A two-helix minibinder against an LprI-like domain

The starting design was a 64-residue minibinder that laid two helices against the lysozyme inhibitor LprI-like N-terminal domain-containing protein from Rhodobacterales. Every structure here, and every gain, loss or neutral effect, was a computational estimate rather than a measurement.

Target sequence: MKRLLAAMLCAFCVPSAVFSDPATECGGSSQVEIGACVAETLERVDLTVDIYLGFAMRAAEALDEITGRSSAVPALDAGQAAWSAYRDAHCDYVGATFGGGSGTAIGVDSCKIKLGRDRAEDLMRYAQ

Starting binder: MSEKIEEIRKDFLKNEEKLVKELKEDNKKSGGDPKLSHKVAKKHVKKLRELFSKFDYQMRKESQ

Predicted complex (target, then binder):
């Protein structure tokens, strides 16, 4: 709790970068090794998002059955599709900010990991 | 790059991979039951948050 408050204040002063950067989580002596590690991390993040979506979808199906409405399932489907398209487009922009430089692939994958982790947490709120 | 930092990273990656494997297995065992699915998700989220908190603490400690 106290650390969470400090993290919010740290937008200006205390780096949260150690934990918020997927490249920091990956070890290795070269960009090739770091790149492979972030790509593998993204695979696990994507799997987690898919599984969490499944949990949220079951909750949405149960809700629509109870209410007799066809609303929660199609809204969750549409929201996930929109999120996926947003992530791809935004992380393509992040990649473009490298101007063709080295580290572009790591930057794109790190962007996708960050947004994927955020999405997984959001999906968990719906599965409860 | 310090040996300690590299060990912290290796431990994080190993445990993060293990948690995702457990999630896959627990999801399969739930068989689509909403109550079991909720329990699986809650357990995995809790373990994942604990793993990230530990990694953050260890890395901050080493970066001083």
């Amino acid at each position: 709790m106290k650390r969470l408050l400090a993290a919010m204040l740290c937008a200006f002063c205390v780096p949260s970068a150690v934990f918020s950067d997927p490249a920091t989580e990956c070890g290795g002596s070269s960009q090739v090794e770091i790149g492979a590690c972030v790509a593998e991390t993204l695979e696990r993040v994507d799997l987690t998002v898919d599984i969490y979506l499944g949990f949220a979808m079951r909750a949405a199906e149960a809700l629509d059955e109870i209410t007799g409405r066809s609303s929660a399932v199609p809204a969750l489907d549409a929201g996930q599709a929109a999120w996926s398209a947003y992530r791809d487009a935004h992380c393509d922009y992040v990649g473009a900010t490298f101007g063709g430089g080295s580290g572009t692939a790591i930057g794109v994958d790190s962007c996708k990991i960050k947004l994927g982790r955020d999405r997984a947490e959001d999906l968990m709120r719906y599965a409860q | 790059m310090s040996e300690k930092i590299e060990e912290i990273r290796k431990d994080f990656l190993k445990n993060e991979e293990k948690l995702v494997k457990e999630l896959k297995e627990d999801n399969k065992k739930s068989g689509g039951d909403p109550k079991l699915s909720h329990k699986v998700a809650k357990k995995h989220v809790k373990k994942l948050r604990e793993l990230f908190s530990k990694f953050d603490y260890q890395m901050r400690k080493e970066s001083q």

On the binder's first helix, R9 and F12 lay against target E25, E16 formed a salt bridge with target R44, and L23 nestled among target T48, I51, Y52 and F55. The second helix ran back alongside, placing A41 against target F55 and M124, R49 opposite target E121, and the binder's own F52 and F55 near target F19 and E25, respectively.

1. V20->H/F55->Y was computed to be unfavorable, and the starting design remained the current lead. H20 added target L47 to valine's contact with R44, while Y55 kept target E25 and reached S20. Neither new polar group found a hydrogen bond to the target, which may have outweighed the extra contact.

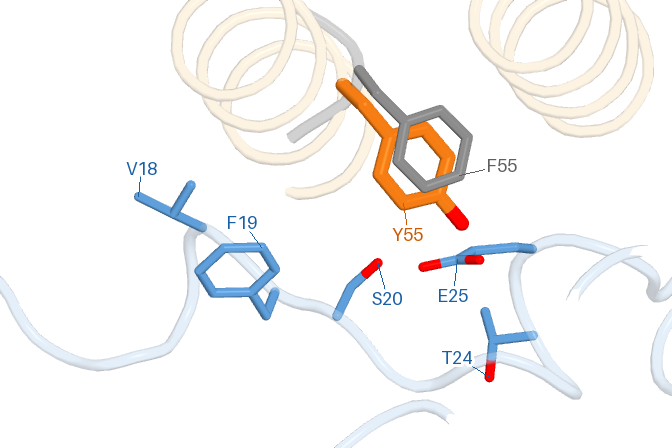
F55->Y beside target S20 and E25, with the old side chain gray, the new one orange and target residues blue. Only one of the repeated predictions is pictured each time, with dashes for its possible hydrogen bonds; the text follows the consensus of the predictions, so the two can differ.

2. E16->D/E17->K was predicted to improve binding and became the current lead. The shorter D16 preserved the salt bridge to target R44, though it no longer packed against it. K17 leaned on that arginine as glutamate had, now bringing a like charge close. These contacts did not explain the gain.

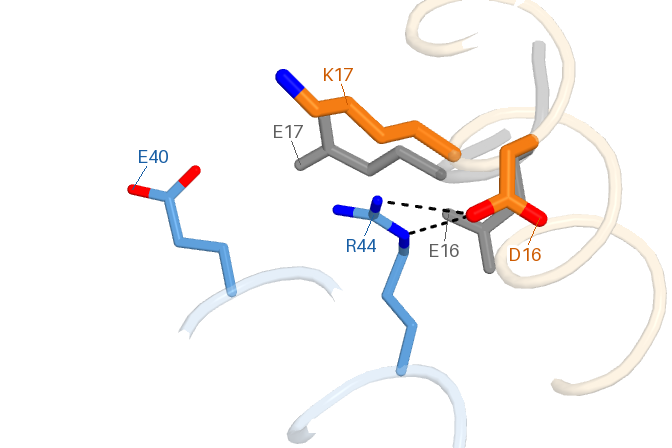
E16->D and E17->K with target E40 and R44.

3. For V20->D/N27->W the predicted effect was negative, so both edits were dropped. W27 extended asparagine's contact with target I51 and F55 to G54 and R58. D20 still touched target R44 but formed no salt bridge, so its charge may have been partly buried without compensation.

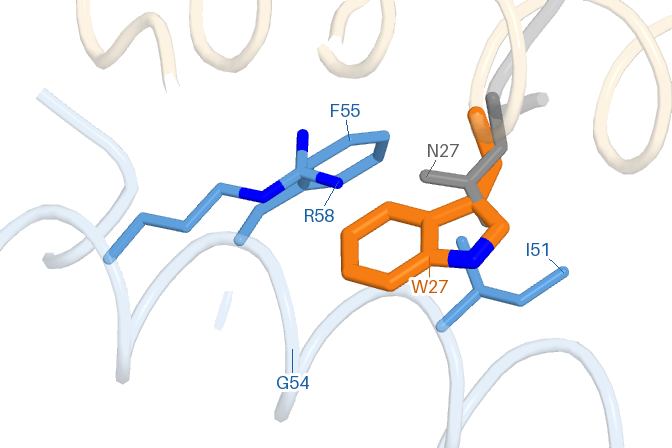
N27->W beside target I51, G54, F55 and R58.

4. L23->M/L48->R/R49->A was computed to be neutral and was not kept. M23 retained target T48, I51 and Y52 but lost F55. A49 gave up the salt bridge to target E121, and R48 brought a like charge near target R117. That salt bridge therefore looked dispensable, at least in this combination.

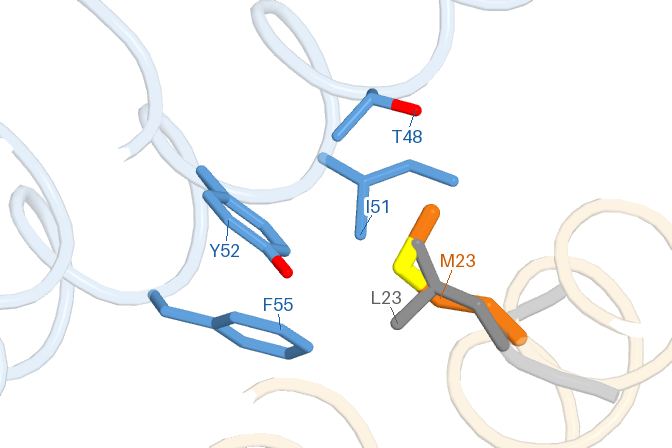
L23->M among target T48, I51, Y52 and F55.

5. D16->P/K42->R was expected to hurt severely and was discarded. No reliable binding arrangement emerged. Binder K42 had only grazed target M124, and arginine was a conservative replacement. Proline was the likelier culprit, since it removed the acid paired with target R44 and could disrupt the first helix.

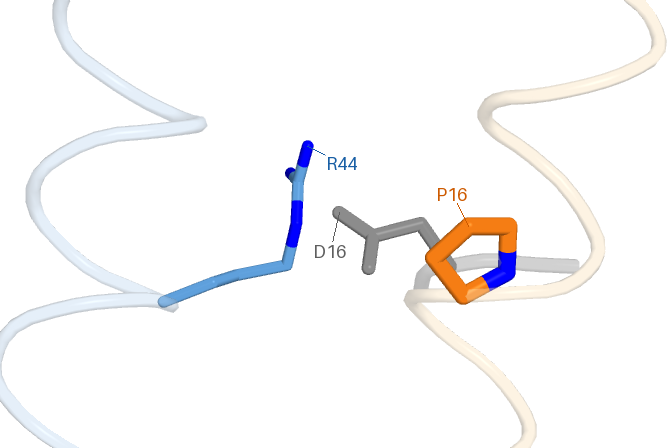
D16->P near target R44, with the variant laid onto the earlier design's pose.

6. F52->S/F55->R was predicted to impair binding, leaving the current lead unchanged. R55 gained a salt bridge to target E25 and a hydrogen bond to the F19 backbone, but little S52 lost phenylalanine's contact with target R117. Exposed polar bonds perhaps could not repay the removal of both aromatic rings.

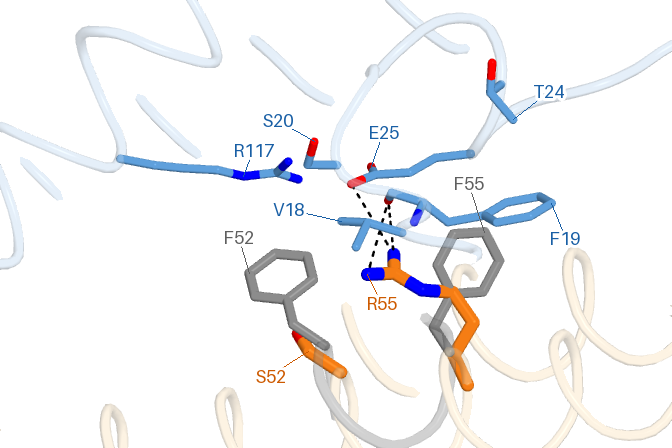
F52->S and F55->R near target F19, E25 and R117.

7. K17->E/A41->V/M59->H had no appreciable predicted effect and was set aside. The restored E17 formed a salt bridge with target R44 but also approached the like-charged E40, suggesting that either charge here met both attraction and repulsion. V41 touched the same target F55 and M124 as alanine, and H59 settled against target T24.

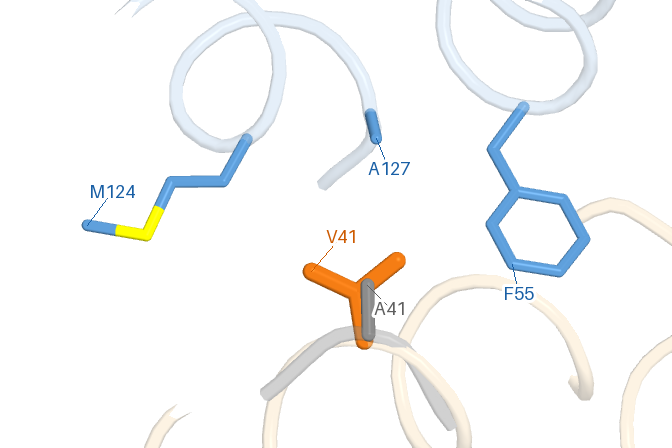
A41->V with target F55, M124 and A127.

8. R9->K/L23->K was computed to be strongly unfavorable and went no further. The complex could not be placed with confidence. Binder R9 had hydrogen-bonded to the target T24 backbone, and L23 had occupied the largely hydrophobic patch of target T48, I51, Y52 and F55. Burying a lysine there was probably costly, although the edits were not separated.

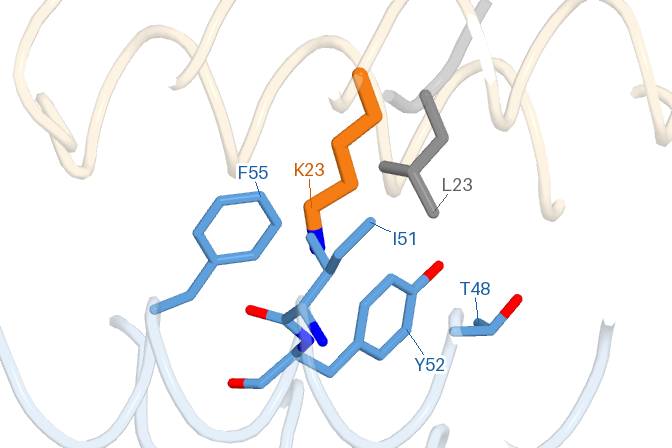
L23->K among target T48, I51, Y52 and F55, with the variant laid onto the earlier design's pose.

9. The predicted effect of L13->F/S37->A was negative, and the current lead stood. F13 kept leucine's contact with target C37 and reached R44. A37 stayed against target F55 but lacked the hydroxyl that had hydrogen-bonded to R58. Losing that bond, or crowding from the new ring, could have been responsible.

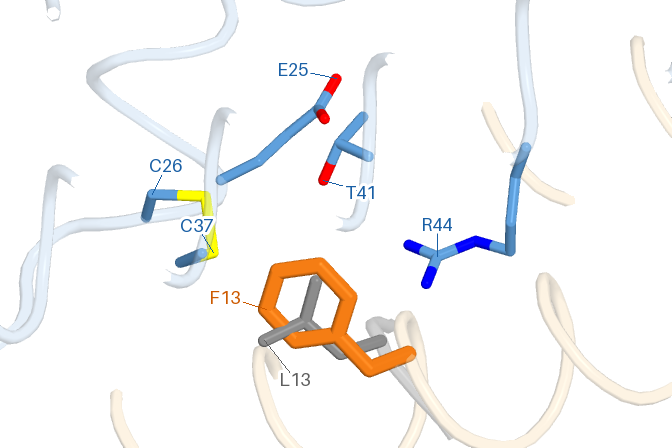
L13->F near target C37, T41 and R44.

10. K24->R/K42->M left predicted binding essentially unchanged and was not adopted. Lysine had rested on target L47, whereas R24 only brushed L47 and I51. M42, like the lysine before it, scarcely reached target M124. Both positions appeared peripheral.

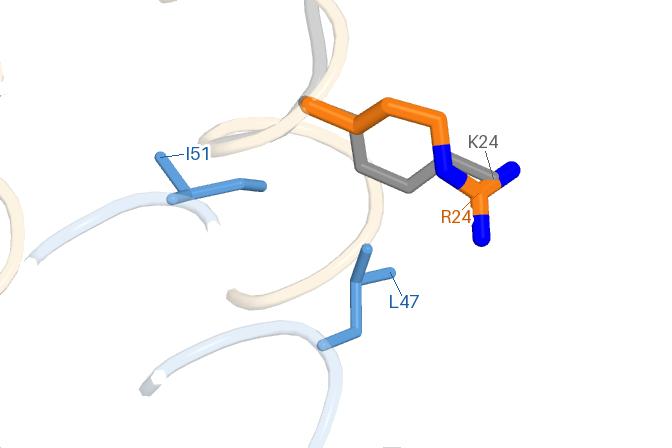
K24->R beside target L47 and I51.

11. V20->D/H38->Y/F55->L was expected to hurt badly and was rejected. D20 again met target R44 without a salt bridge. Y38 lay against target A127 and Q128 but lost histidine's hydrogen bond to the A127 backbone, and L55 offered target E25 a smaller, nonaromatic surface. Binder L23 also slipped off target F55. Several costs may have accumulated.

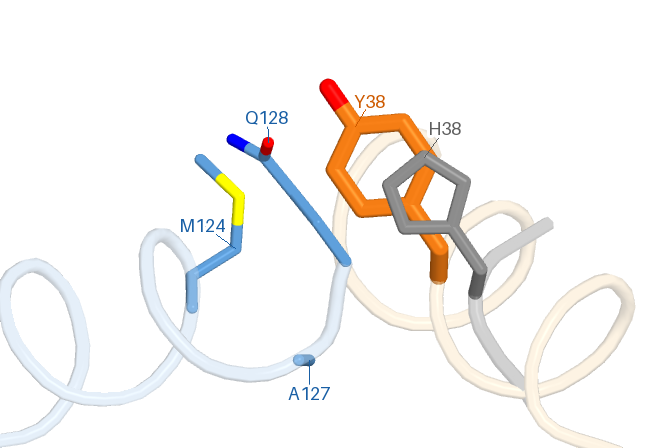
H38->Y near target M124, A127 and Q128.

12. P34->L/F52->H was computed to be favorable, and both edits entered the current lead. Proline had made no lasting contact, whereas L34 rested on target A59 and R58, whose long side chain offers some nonpolar surface. H52 left target R117 for F19 and hydrogen-bonded to both the backbone and side chain of S20. Either end of the helix could have supplied the gain.

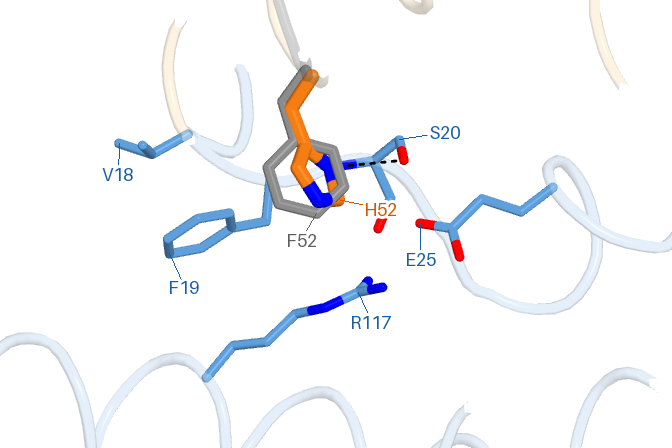
F52->H with target F19, S20 and R117.

13. K29->A/S53->A was predicted to impair binding sharply and was not carried forward. Neither position held a stable target contact before or after, yet the binder shifted. Its R9 traded the target T24 backbone for those of E25 and C26, and its L23 lost target F55. Direct contacts did not explain why these edits moved it.

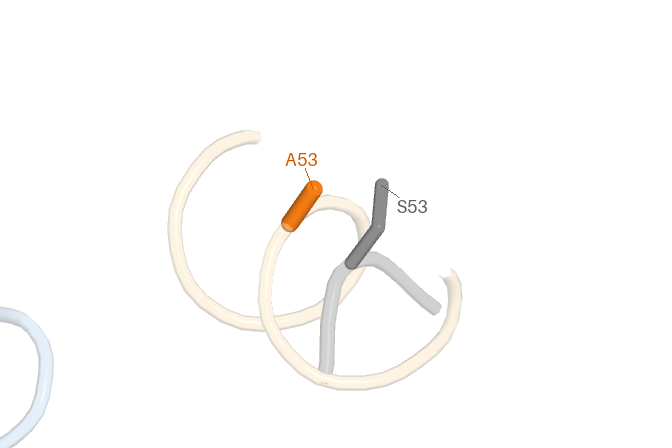
S53->A, with no target residue close enough to be drawn.

14. L36->K/H38->Q/A41->L was expected to help and became the current lead. L41 extended alanine's contact with target F55 and M124 to Y52 and A127, plausibly filling spare hydrophobic space. K36, like the leucine it replaced, stayed clear of the target. Q38 surrendered the hydrogen bond to the target A127 backbone, and binder H52 lost its bonds to target S20, so none of these seemed essential.

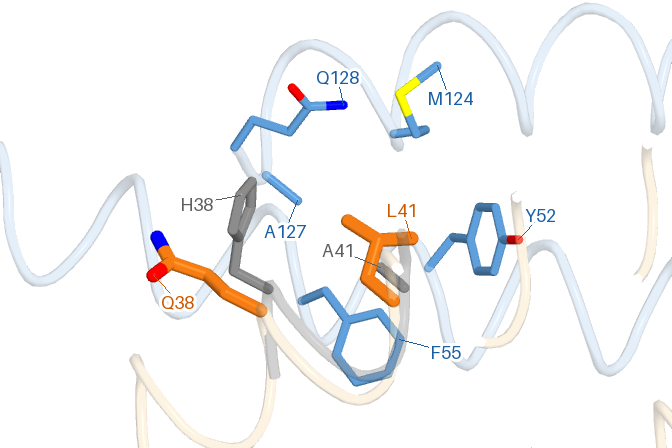
A41->L and H38->Q with target Y52, F55, M124, A127 and Q128.

15. For F12->M/K24->Q/H52->R the predicted effect was strongly negative, and the edits were abandoned. M12 kept only a trace of phenylalanine's contact with target E25, while Q24 moved onto target L47. R52 left target F19 for a salt bridge with E25, close to the like-charged R117. The binder shifted, and its R9 again let go of the target T24 backbone. Losing the rings at this end may have loosened it.

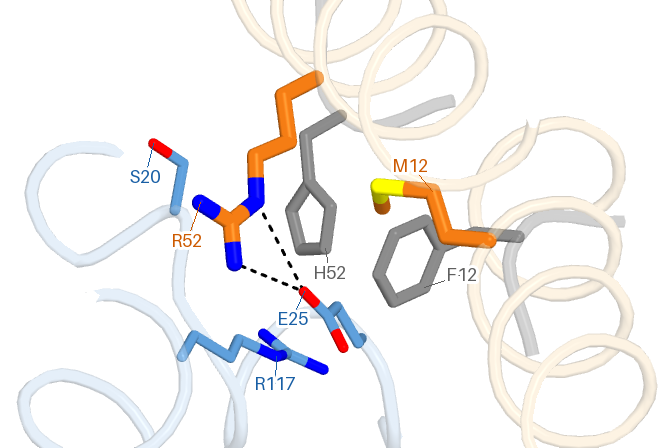
H52->R and F12->M near target S20, E25 and R117, with the old binder laid onto the new pose.

16. R9->E/F55->W/R60->S was computed to be unfavorable, so the current lead was retained. E9 lost arginine's hydrogen bond to the target T24 backbone and hovered near the acidic E25, a likely electrostatic mismatch. W55 kept target T24 and E25 but lost S20. Binder position 60 remained marginal.

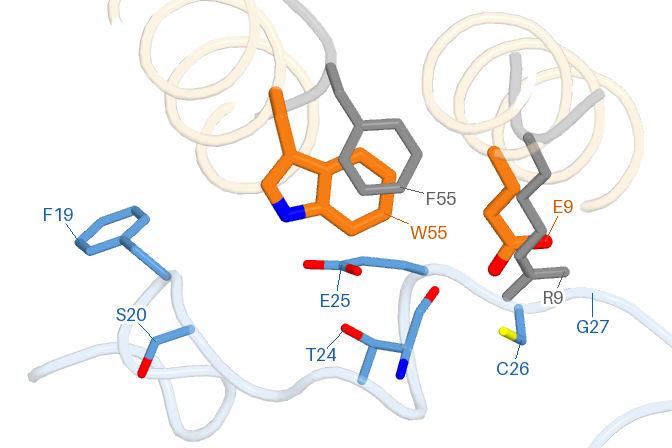
R9->E and F55->W near target S20, T24, E25 and G27.

17. M1->S/N27->S was predicted to make no real difference and was left out. Binder position 1 stayed off the interface. S27 held on to target F55 but lost asparagine's contact with I51 and its hydrogen bond to R58, suggesting that these contributed little.

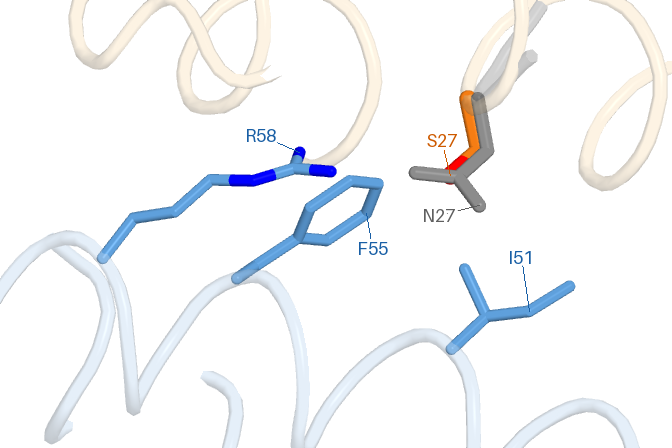
N27->S beside target I51, F55 and R58.

The best design came from trial 14 and combined E16->D/E17->K/P34->L/L36->K/H38->Q/A41->L/F52->H. It had a confidently modelled interface and was predicted to bind far better than the starting design.

Final binder: MSEKIEEIRKDFLKNDKKLVKELKEDNKKSGGDLKKSQKVLKKHVKKLRELHSKFDYQMRKESQ

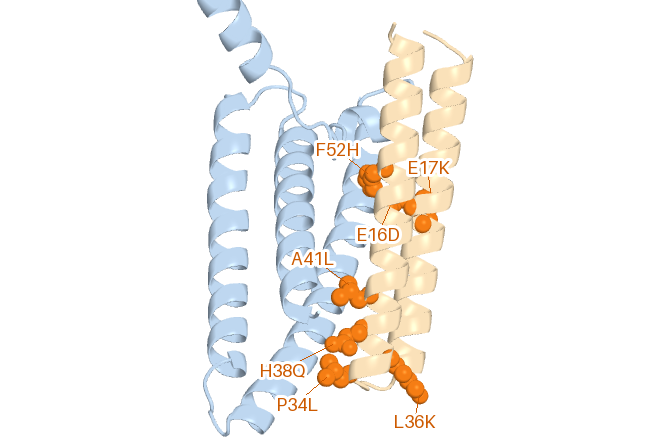
The final complex, with the target pale blue, the binder pale orange and side chains that differ from the start shown as orange spheres.

Because edits always came in groups, the preferences at individual positions remained inferences. The predictions favored hydrophobic coverage of target I51, Y52, F55 and M124, supplied by binder L23, V40, L41 and V45 and extended toward target A59 by L34. Around this core they favored polar partners: binder D16 for target R44, S37 for target R58 and H44 for target Y52. At the target's F19 to G27 stretch, they favored binder R9 bonding to the backbone, with rings at F12, H52 and F55. Binder positions 17, 24, 42 and 49 seemed more forgiving.

The predictions argued against proline at binder position 16, lysine at 23, and replacing R9, V20 or F55. They also cautioned against giving up packing for exposed salt bridges, and against assuming that residues outside the interface could be changed freely.